The target is a polymerase nucleotidyl transferase domain-containing protein from the Terrabacteria group.

Target sequence: MSSRLPLLSPDLAEVCQRYGVRRLLLFGSFARGEADEESDVDLLVEFFPGRTPGLGFARLQEELTRLFGRRVDLHTLGSLSPYLREEVLREARPIHEAA

Starting nanobody, numbered sequentially along the chain: QVQLQESGGGLVQAGGSLRLSCAASEHNSSINIGGWFRQAPGKEREFVAAISLRTDSTYYADSVKGRFTISRDNAKRTQYLQMSSLKPEDTAVYYCAASVVKIIATFPLLYIYWGQGTQVTVSS

Computed backbone of the complex, before any changes:
């Protein structure tokens, strides 16, 4: 079974490294194969312990929005409502993992 | 709705060349990335090549780098995959795809438009 990790642009890898991102996962309409021209990119982020975010979280979301060229809705596991966590984790697909 | 249609597939001997075309049914300014994927029997669909329609930056899977060239002609709403030095392991159904994100990605779920595929068969 082949890896599902995308070949990421160097720019995405650099942004993730700068913000201490351990994993970045796609969920929502893109992950379900339901996205259209107006869909936002829903991302779940995991940071290395002790890294993040205060103002860094909003800056990371802005940087990702610039890279993707469309609105990125950035979340941590903790920011998801408990109702959604199981569903999101089931459908989420990693697009970046730190080495 | 944009529809993508591949053409140019066929049977070719190893070492030969083919050019695949992918025409879009209409202009769509939201499309930023054109891509090609392929799927061999019994295998997962795999990334082949992508091009940014804004910058012409290109990216290739390692298995085809140096042998395949992606290009595009915006006036004709068409993208191309020039395949050279073909090998039997290049045998697959080739799909063109398009994405609304600006980042070049090998991940099929980021592509929202897909063609129906064209068969390429490389005989030894």
């Amino acid at each position: 079974m082949s890896s599902r990790l995308p070949l990421l642009s160097p720019d995405l890898a650099e942004v993730c490294q700068r913000y201490g991102v351990r994993r970045l996962l796609l969920f929502g309409s893109f992950a379900r194969g339901e996205a259209d021209e107006e869909s936002d990119v829903d991302l779940l982020v995991e940071f290395f312990p002790g890294r993040t975010p205060g103002l860094g979280f909003a800056r990371l979301q802005e940087e990702l929005t610039r890279l993707f060229g469309r609105r990125v809705d950035l979340h941590t596991l903790g920011s998801l409502s408990p109702y959604l966590r199981e569903e999101v984790l089931r459908e989420a697909r990693p697009i970046h993992e730190a080495a | 709705q944009v529809q993508l249609q591949e053409s140019g597939g066929g049977l070719v001997q190893a070492g030969g060349s083919l050019r695949l075309s992918c025409a879009a049914s209409e202009h769509n300014s939201s499309i930023n990335i054109g891509g090609w994927f392929r799927q061999a029997p019994g295998k997962e669909r795999e990334f082949v090549a992508a091009i940014s329609l804004r910058t012409d930056s290109t990216y290739y899977a390692d298995s085809v780098k140096g042998r395949f060239t992606i290009s595009r002609d915006n006036a004709k709403r068409t993208q191309y995959l020039q395949m050279s030095s073909l090998k039997p392991e290049d045998t697959a159904v080739y799909y063109c795809a398009a994405s609304v994100v600006k980042i070049i990605a090998t991940f099929p779920l980021l592509y929202i438009y897909w063609g129906q595929g064209t068969q390429v068969t490389v005989s030894s």

All structures and effects on binding described here are computational predictions, not measurements.

## Mutant 1

Phe107Leu + Leu109Ala, both in the nanobody's CDR3, is predicted to improve binding over the starting design. Phe107 lies against target Pro6, Leu26, Arg93 and Ile95, of which the smaller leucine keeps Leu26 and Arg93. Leu109 rests on target Ala31, whereas alanine only grazes that area. Nearby, target Phe30 exchanges its contact with binder Val101 for one with Ile112. Smaller side chains may let the loop settle differently, although the contacts do not clearly explain the gain. This mutant becomes the running best.

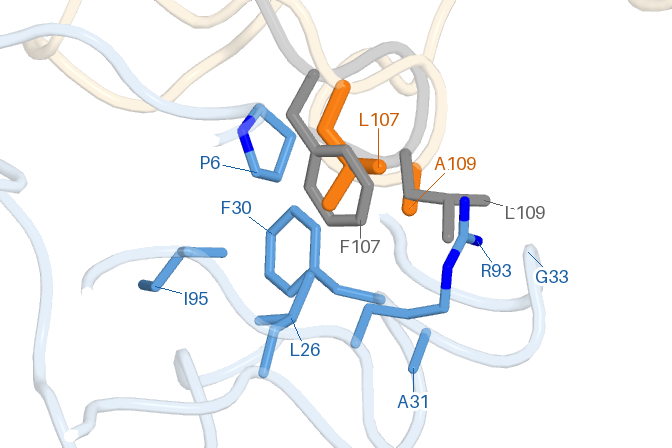
Phe107Leu + Leu109Ala near target Pro6, Leu26, Ala31 and Arg93, with old side chains in gray, new ones in orange and target residues in blue. Here and below, any dashes link polar atoms that lie close in one sampled model; the description keeps to bonds found in a majority of the models.

## Mutant 2

Ser30Leu + Leu110Ala + Ile112Thr is predicted to impair binding severely, and no reliable complex is obtained. In the running best, CDR1 Ser30 hardly reaches target Glu37, but two CDR3 residues cover target Phe30: Leu110, which also meets Leu26, and Ile112, which extends to the Ala35–Glu37 loop. Shrinking both plausibly strips away nonpolar packing around the ring. The mutations are discarded.

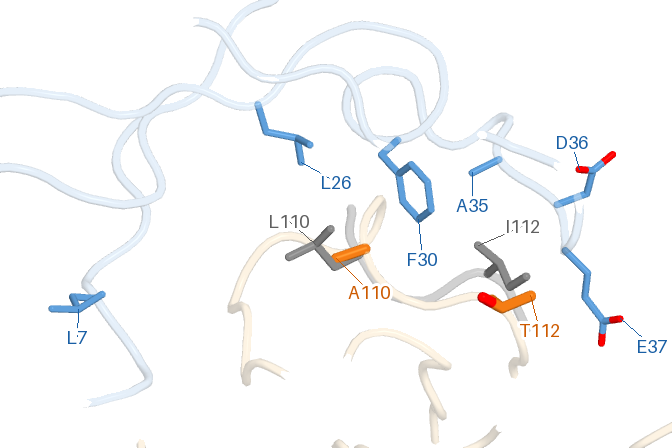
Ile112Thr and Leu110Ala beside target Leu26, Phe30 and Ala35–Glu37.

## Mutant 3

Ser30Arg + Thr106Ala is predicted to be helpful. The long, positive Arg30 lies along target Glu37 and forms a salt bridge with Glu38, engaging an acidic loop that serine only brushes. In CDR3, Ala106 gives up threonine's hydrogen bond to the backbone of target Pro6 but contacts both Pro6 and Leu7. Binder Val101 also returns to target Phe30. Either mutation could account for the gain, and both are carried into the running best.

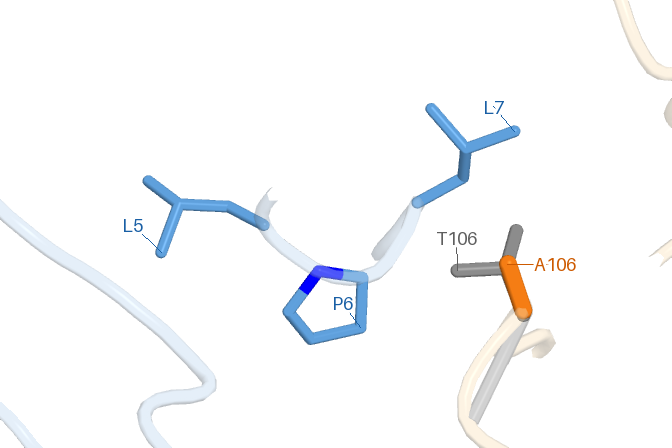
Thr106Ala beside target Leu5, Pro6 and Leu7.

## Mutant 4

With Gly34Val + Ala105Pro + Ala109Glu, binding is predicted to improve. Glu109 forms a salt bridge with Arg93 on a target strand, where alanine offers no charge. Pro105 turns a glancing contact with target Leu8 into packing and may stiffen CDR3. Position 34, in CDR1, has no persistent target contact before or after.

Elsewhere, binder Val100 takes over from Val101 on target Phe30, Ile104 gains target Leu12 and Phe68, and Ala106 leaves target Pro6. The contributions cannot be separated, and all three mutations enter the running best.

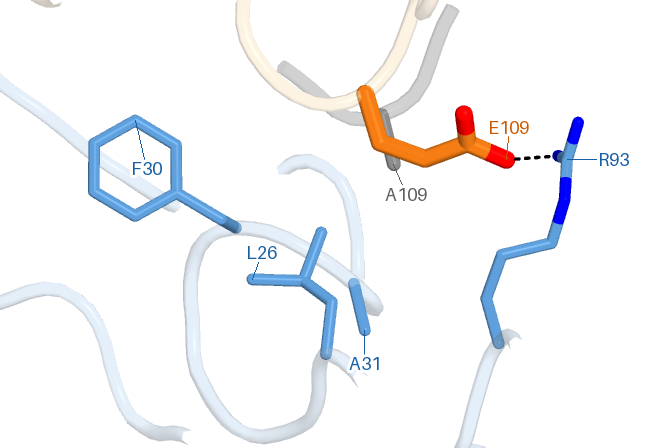
Ala109Glu with target Leu26, Phe30, Ala31 and Arg93.

## Mutant 5

Ile104Ala + Ile112Asp + Tyr113Glu, all in CDR3, is predicted to be very harmful and yields no dependable pose. Ile104 normally sits among target Leu7, Leu12, Phe68 and Ile95, a hydrophobic group that alanine is too short to span. Ile112 and Tyr113 both contact target Glu37, the tyrosine through a hydrogen bond. Two carboxylates here would probably be repelled by the acidic loop. The running best is unchanged.

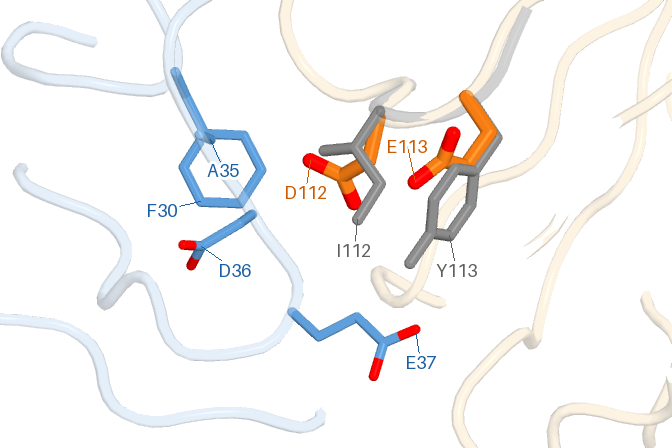
Ile112Asp and Tyr113Glu, overlaid on the earlier design's pose, near target Phe30 and Ala35–Glu37.

## Mutant 6

Pro105Arg + Leu110Arg is predicted to impair binding greatly, leaving the nanobody without a well-defined placement. Both original residues face nonpolar target side chains: Pro105 meets Leu8, and Leu110 meets Leu26 and Phe30. Burying arginine against such surfaces is likely to be costly without an acidic partner. Neither mutation is kept.

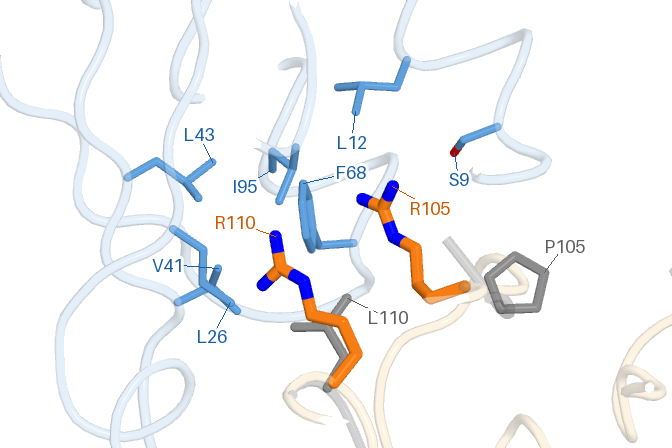
Leu110Arg and Pro105Arg, superimposed on the earlier design's pose, with target Leu12, Leu26, Val41, Phe68 and Ile95.

## Mutant 7

Leu110Val + Tyr113Arg is predicted to be harmful. The shorter Val110 loses target Leu26 and only skims Phe30, which also loses binder Ile112 while regaining Val101. Arg113 replaces tyrosine's hydrogen bond and packing on target Glu37 with a salt bridge. The new charge pair apparently does not make up for the lost packing at one or both positions, so the running best stands.

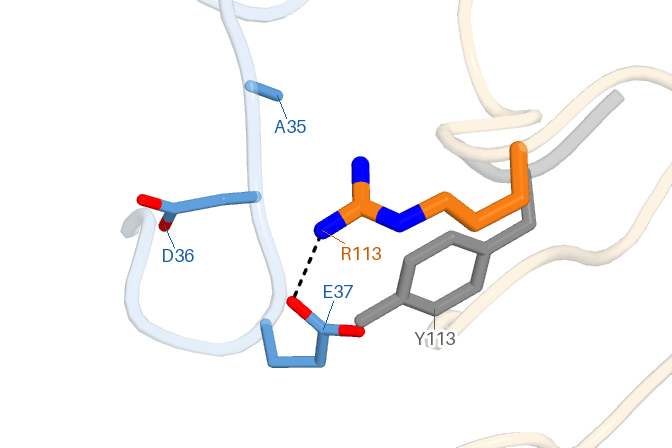
Tyr113Arg next to target Ala35, Asp36 and Glu37.

## Mutant 8

For Pro105Leu + Leu107Gly, binding is predicted to be much impaired. Leu105 moves from proline's partner, target Leu8, to Leu12, Phe68 and Ile95, a site that binder Ile104 also uses, and Ile104 loses Leu12. Gly107 has no side chain to maintain leucine's current contacts with target Arg93 and Ile95. Binder Val100 and Val101 also lose target Phe30 and Arg70, respectively. Removing a proline while adding a glycine may loosen the whole loop. The pair is dropped.

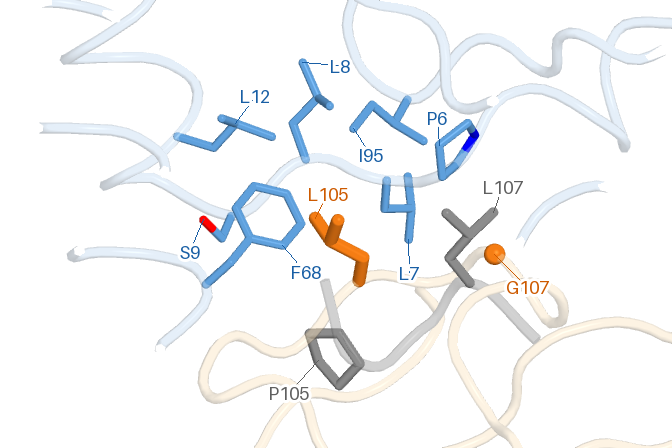
Pro105Leu + Leu107Gly near target Pro6–Ser9, Leu12, Phe68 and Ile95.

## Mutant 9

Val100Tyr + Ile103Ser + Ile112Arg is predicted to be highly harmful, with no trustworthy binding mode. Val100 fits against target Phe30 and Arg70, where tyrosine may be too bulky. Serine removes the hydrocarbon that Ile103 presents to Leu67 and Phe68 on a target helix. Arg112 might complement the target's acidic loop, but is a poor substitute for isoleucine against Phe30. None is retained.

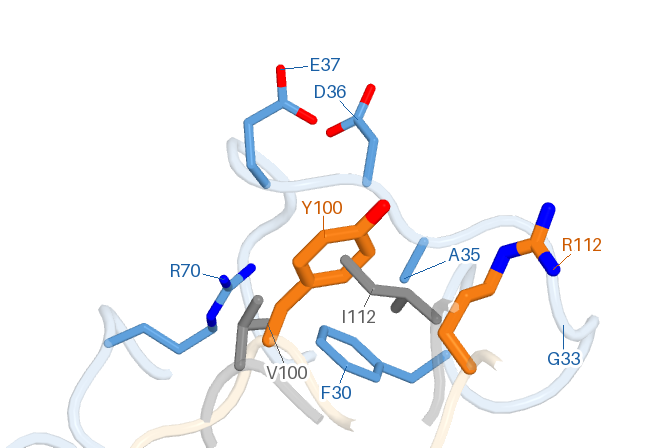
Val100Tyr and Ile112Arg around target Phe30, Ala35–Glu37 and Arg70.

## Mutant 10

Leu107Trp + Leu110Asn is predicted to impair binding sharply, and the modelled placement becomes unreliable. Tryptophan may crowd the site that Leu107 occupies beside target Arg93 and Ile95. Asparagine is close to leucine in size, but would bring a polar amide to the nonpolar target Leu26 and Phe30. The running best keeps both leucines.

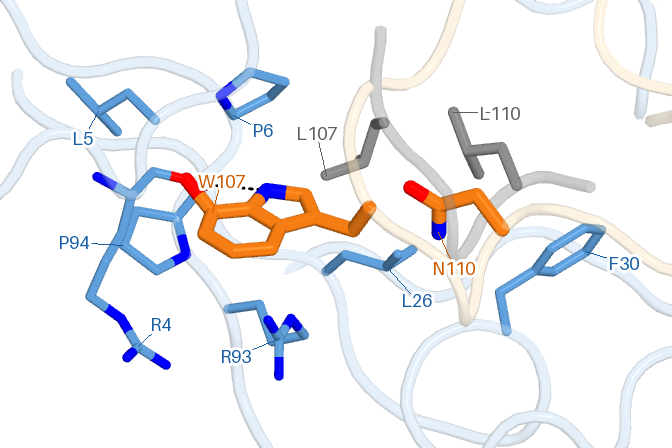
Leu107Trp + Leu110Asn with target Pro6, Leu26, Phe30 and Arg93.

## Mutant 11

Ala106Pro + Glu109Ala is predicted to do substantial harm. Pro106 keeps alanine's contact with target Leu7, but Ala109 forfeits the salt bridge to target Arg93. Binder Ile104 also loses target Leu12 and Ile95, and Val100 loses target Phe30. The result fits a useful role for Glu109, although a second consecutive proline could also distort CDR3. Both mutations are set aside.

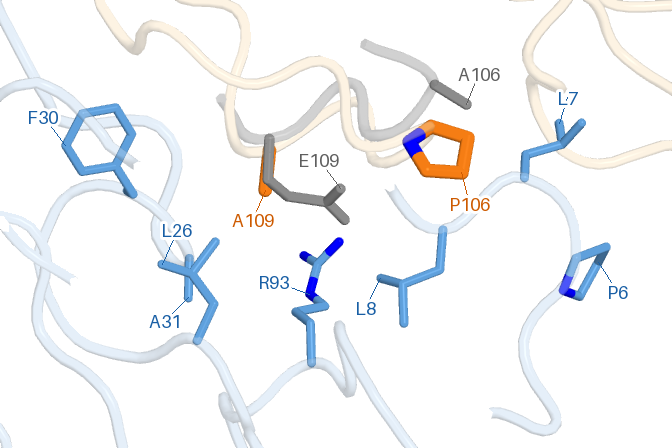
Glu109Ala and Ala106Pro near target Leu7, Leu26, Phe30 and Arg93.

## Mutant 12

A large impairment of binding is predicted for Asn28Phe + Ile103Leu. In CDR1, Asn28 hydrogen-bonds to target Glu37, whereas phenylalanine cannot and finds no lasting partner. Leu103 preserves the contacts with target Leu67 and Phe68 and adds Leu12. The missing hydrogen bond is the more visible defect, but the altered branching at position 103 may also matter. The running best is unaffected.

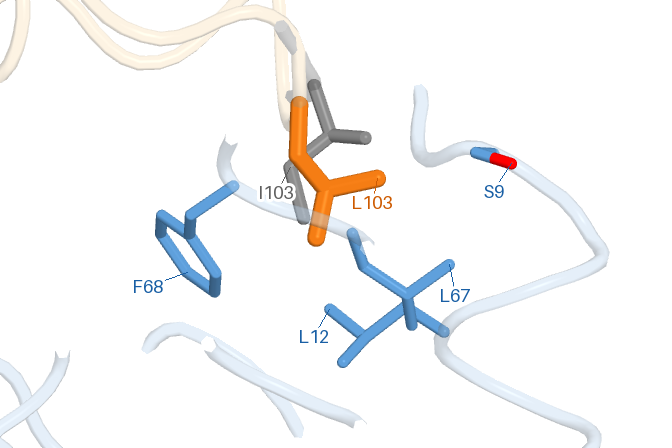
Ile103Leu among target Ser9, Leu12, Leu67 and Phe68.

## Mutant 13

Arg30Asn + Tyr59Val is predicted to be strongly harmful. Asn30 hydrogen-bonds to target Glu37 but lacks arginine's salt bridge to Glu38. In CDR2, Tyr59 lies against target Leu8, while the smaller valine merely brushes Leu7. Framework Phe47 loses Leu8 too, and binder Val100 and Ile104 lose target Phe30 and Leu12, respectively, although Ala106 regains target Pro6. Weakening two separate edges of the interface may shift the nanobody. The mutant is not carried forward.

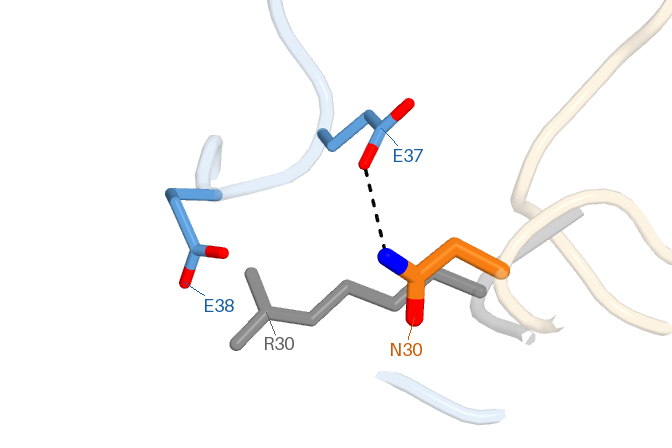
Arg30Asn beside target Glu37 and Glu38.

## Mutant 14

Tyr59Arg + Ile103Pro is predicted to impair binding heavily. Arg59 trades aromatic packing on target Leu8 for a hydrogen bond to its backbone, and binder Phe47 again loses that leucine. Pro103 still meets target Leu67 and Phe68, but may constrain the loop unfavorably: binder Val100 loses target Phe30, and Ile104 loses target Ile95. The running best retains tyrosine and isoleucine.

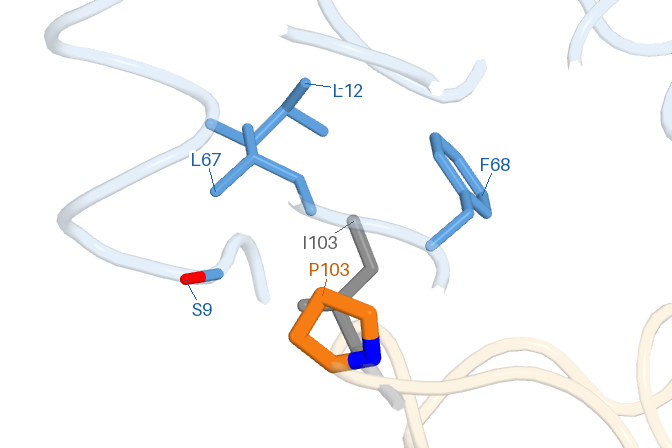
Ile103Pro with target Ser9, Leu12, Leu67 and Phe68.

## Mutant 15

Val100Ile + Ile103Phe + Tyr113Val is predicted to be very harmful. Ile100 keeps target Phe30 and Arg70 and adds Glu37, but Val113 loses tyrosine's hydrogen bond and all steady contact with the target. Phe103 stays on target Phe68 while exchanging Leu67 for Ser9. Its bulk may displace neighboring Ile104, which loses target Leu12 and Ile95, and binder Phe47 also leaves target Leu8. All three mutations are discarded.

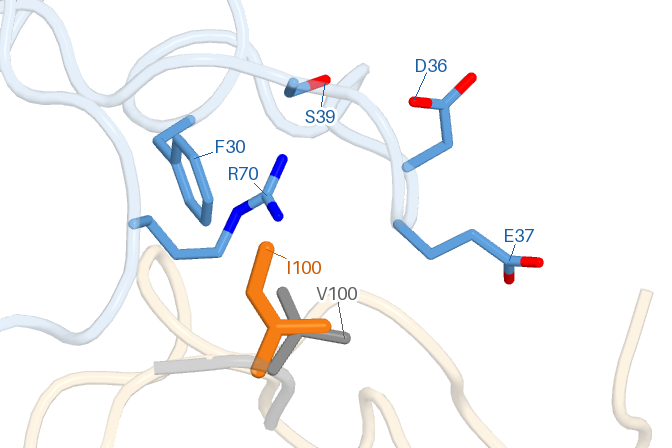
Val100Ile near target Phe30, Glu37 and Arg70.

## Mutant 16

With Val101Gly + Ile103Ser, binding is predicted to be severely impaired, and no convincing complex forms in the model. Val101 and Ile103 both contact target Phe68, and they flank binder Lys102, whose backbone hydrogen-bonds to that residue. Losing both branched side chains probably uncovers the ring and may destabilize this backbone pairing. The running best stays as it is.

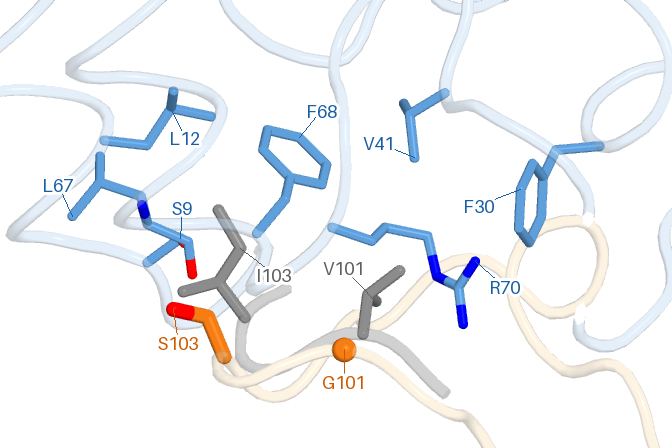
Ile103Ser and Val101Gly, placed on the earlier design's pose, near target Leu67, Phe68 and Arg70.

## Mutant 17

Asn28Arg + Ile112Gly is predicted to be highly harmful and gives no reliable pose. Arginine could in principle pair with target Glu37, but may not reproduce the short-range hydrogen bond of Asn28. Glycine removes the whole side chain through which Ile112 links target Phe30 to the Ala35–Glu37 loop. Neither mutation is adopted.

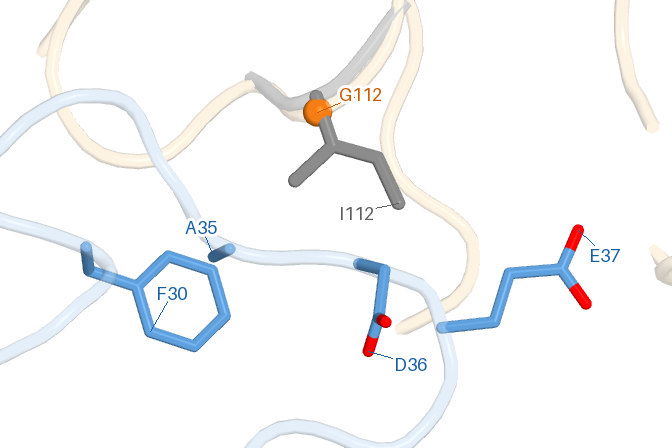
Ile112Gly, overlaid on the earlier design's pose, beside target Phe30 and Ala35–Glu37.

## Final design and target preferences

The best design overall is mutant 4, which carries Ser30Arg + Gly34Val + Ala105Pro + Thr106Ala + Phe107Leu + Leu109Glu relative to the start. It is predicted to bind far better than the starting nanobody, and its interface is modelled with confidence.

Final sequence: QVQLQESGGGLVQAGGSLRLSCAASEHNSRINIVGWFRQAPGKEREFVAAISLRTDSTYYADSVKGRFTISRDNAKRTQYLQMSSLKPEDTAVYYCAASVVKIIPALPELYIYWGQGTQVTVSS

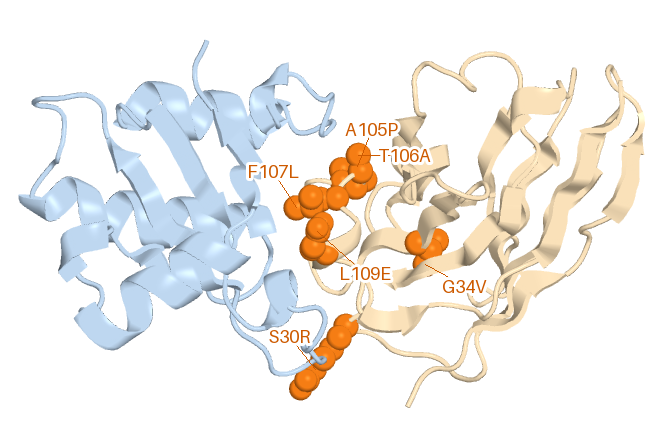
The final complex, with the target in pale blue, the binder in pale orange and side chains that differ from the start as orange spheres.

Because every mutant combines mutations, preferences at single positions are inferences. The predictions favor a CDR3 with medium-sized aliphatic side chains on the target's hydrophobic surface. Binder Val100, Leu110 and Ile112 surround target Phe30, while Val101, Ile103 and Ile104 gather around target Phe68, supported by the backbone hydrogen bond from Lys102. Binder Leu107 covers target Arg93 and Ile95, and Pro105 joins the aromatic Phe47 and Tyr59 on target Leu8.

Around this core, the predictions favor complementary polar groups: binder Arg30 for target Glu38, hydrogen-bond donors at Asn28 and Tyr113 for target Glu37, and Glu109 for target Arg93. They disfavor shortening the core side chains or making them polar or charged, especially at binder positions 103, 110 and 112. They also argue against large aromatics at 100, 103 and 107, acidic residues facing the target's Asp36–Glu38 loop, and giving up established packing for a new salt bridge or hydrogen bond.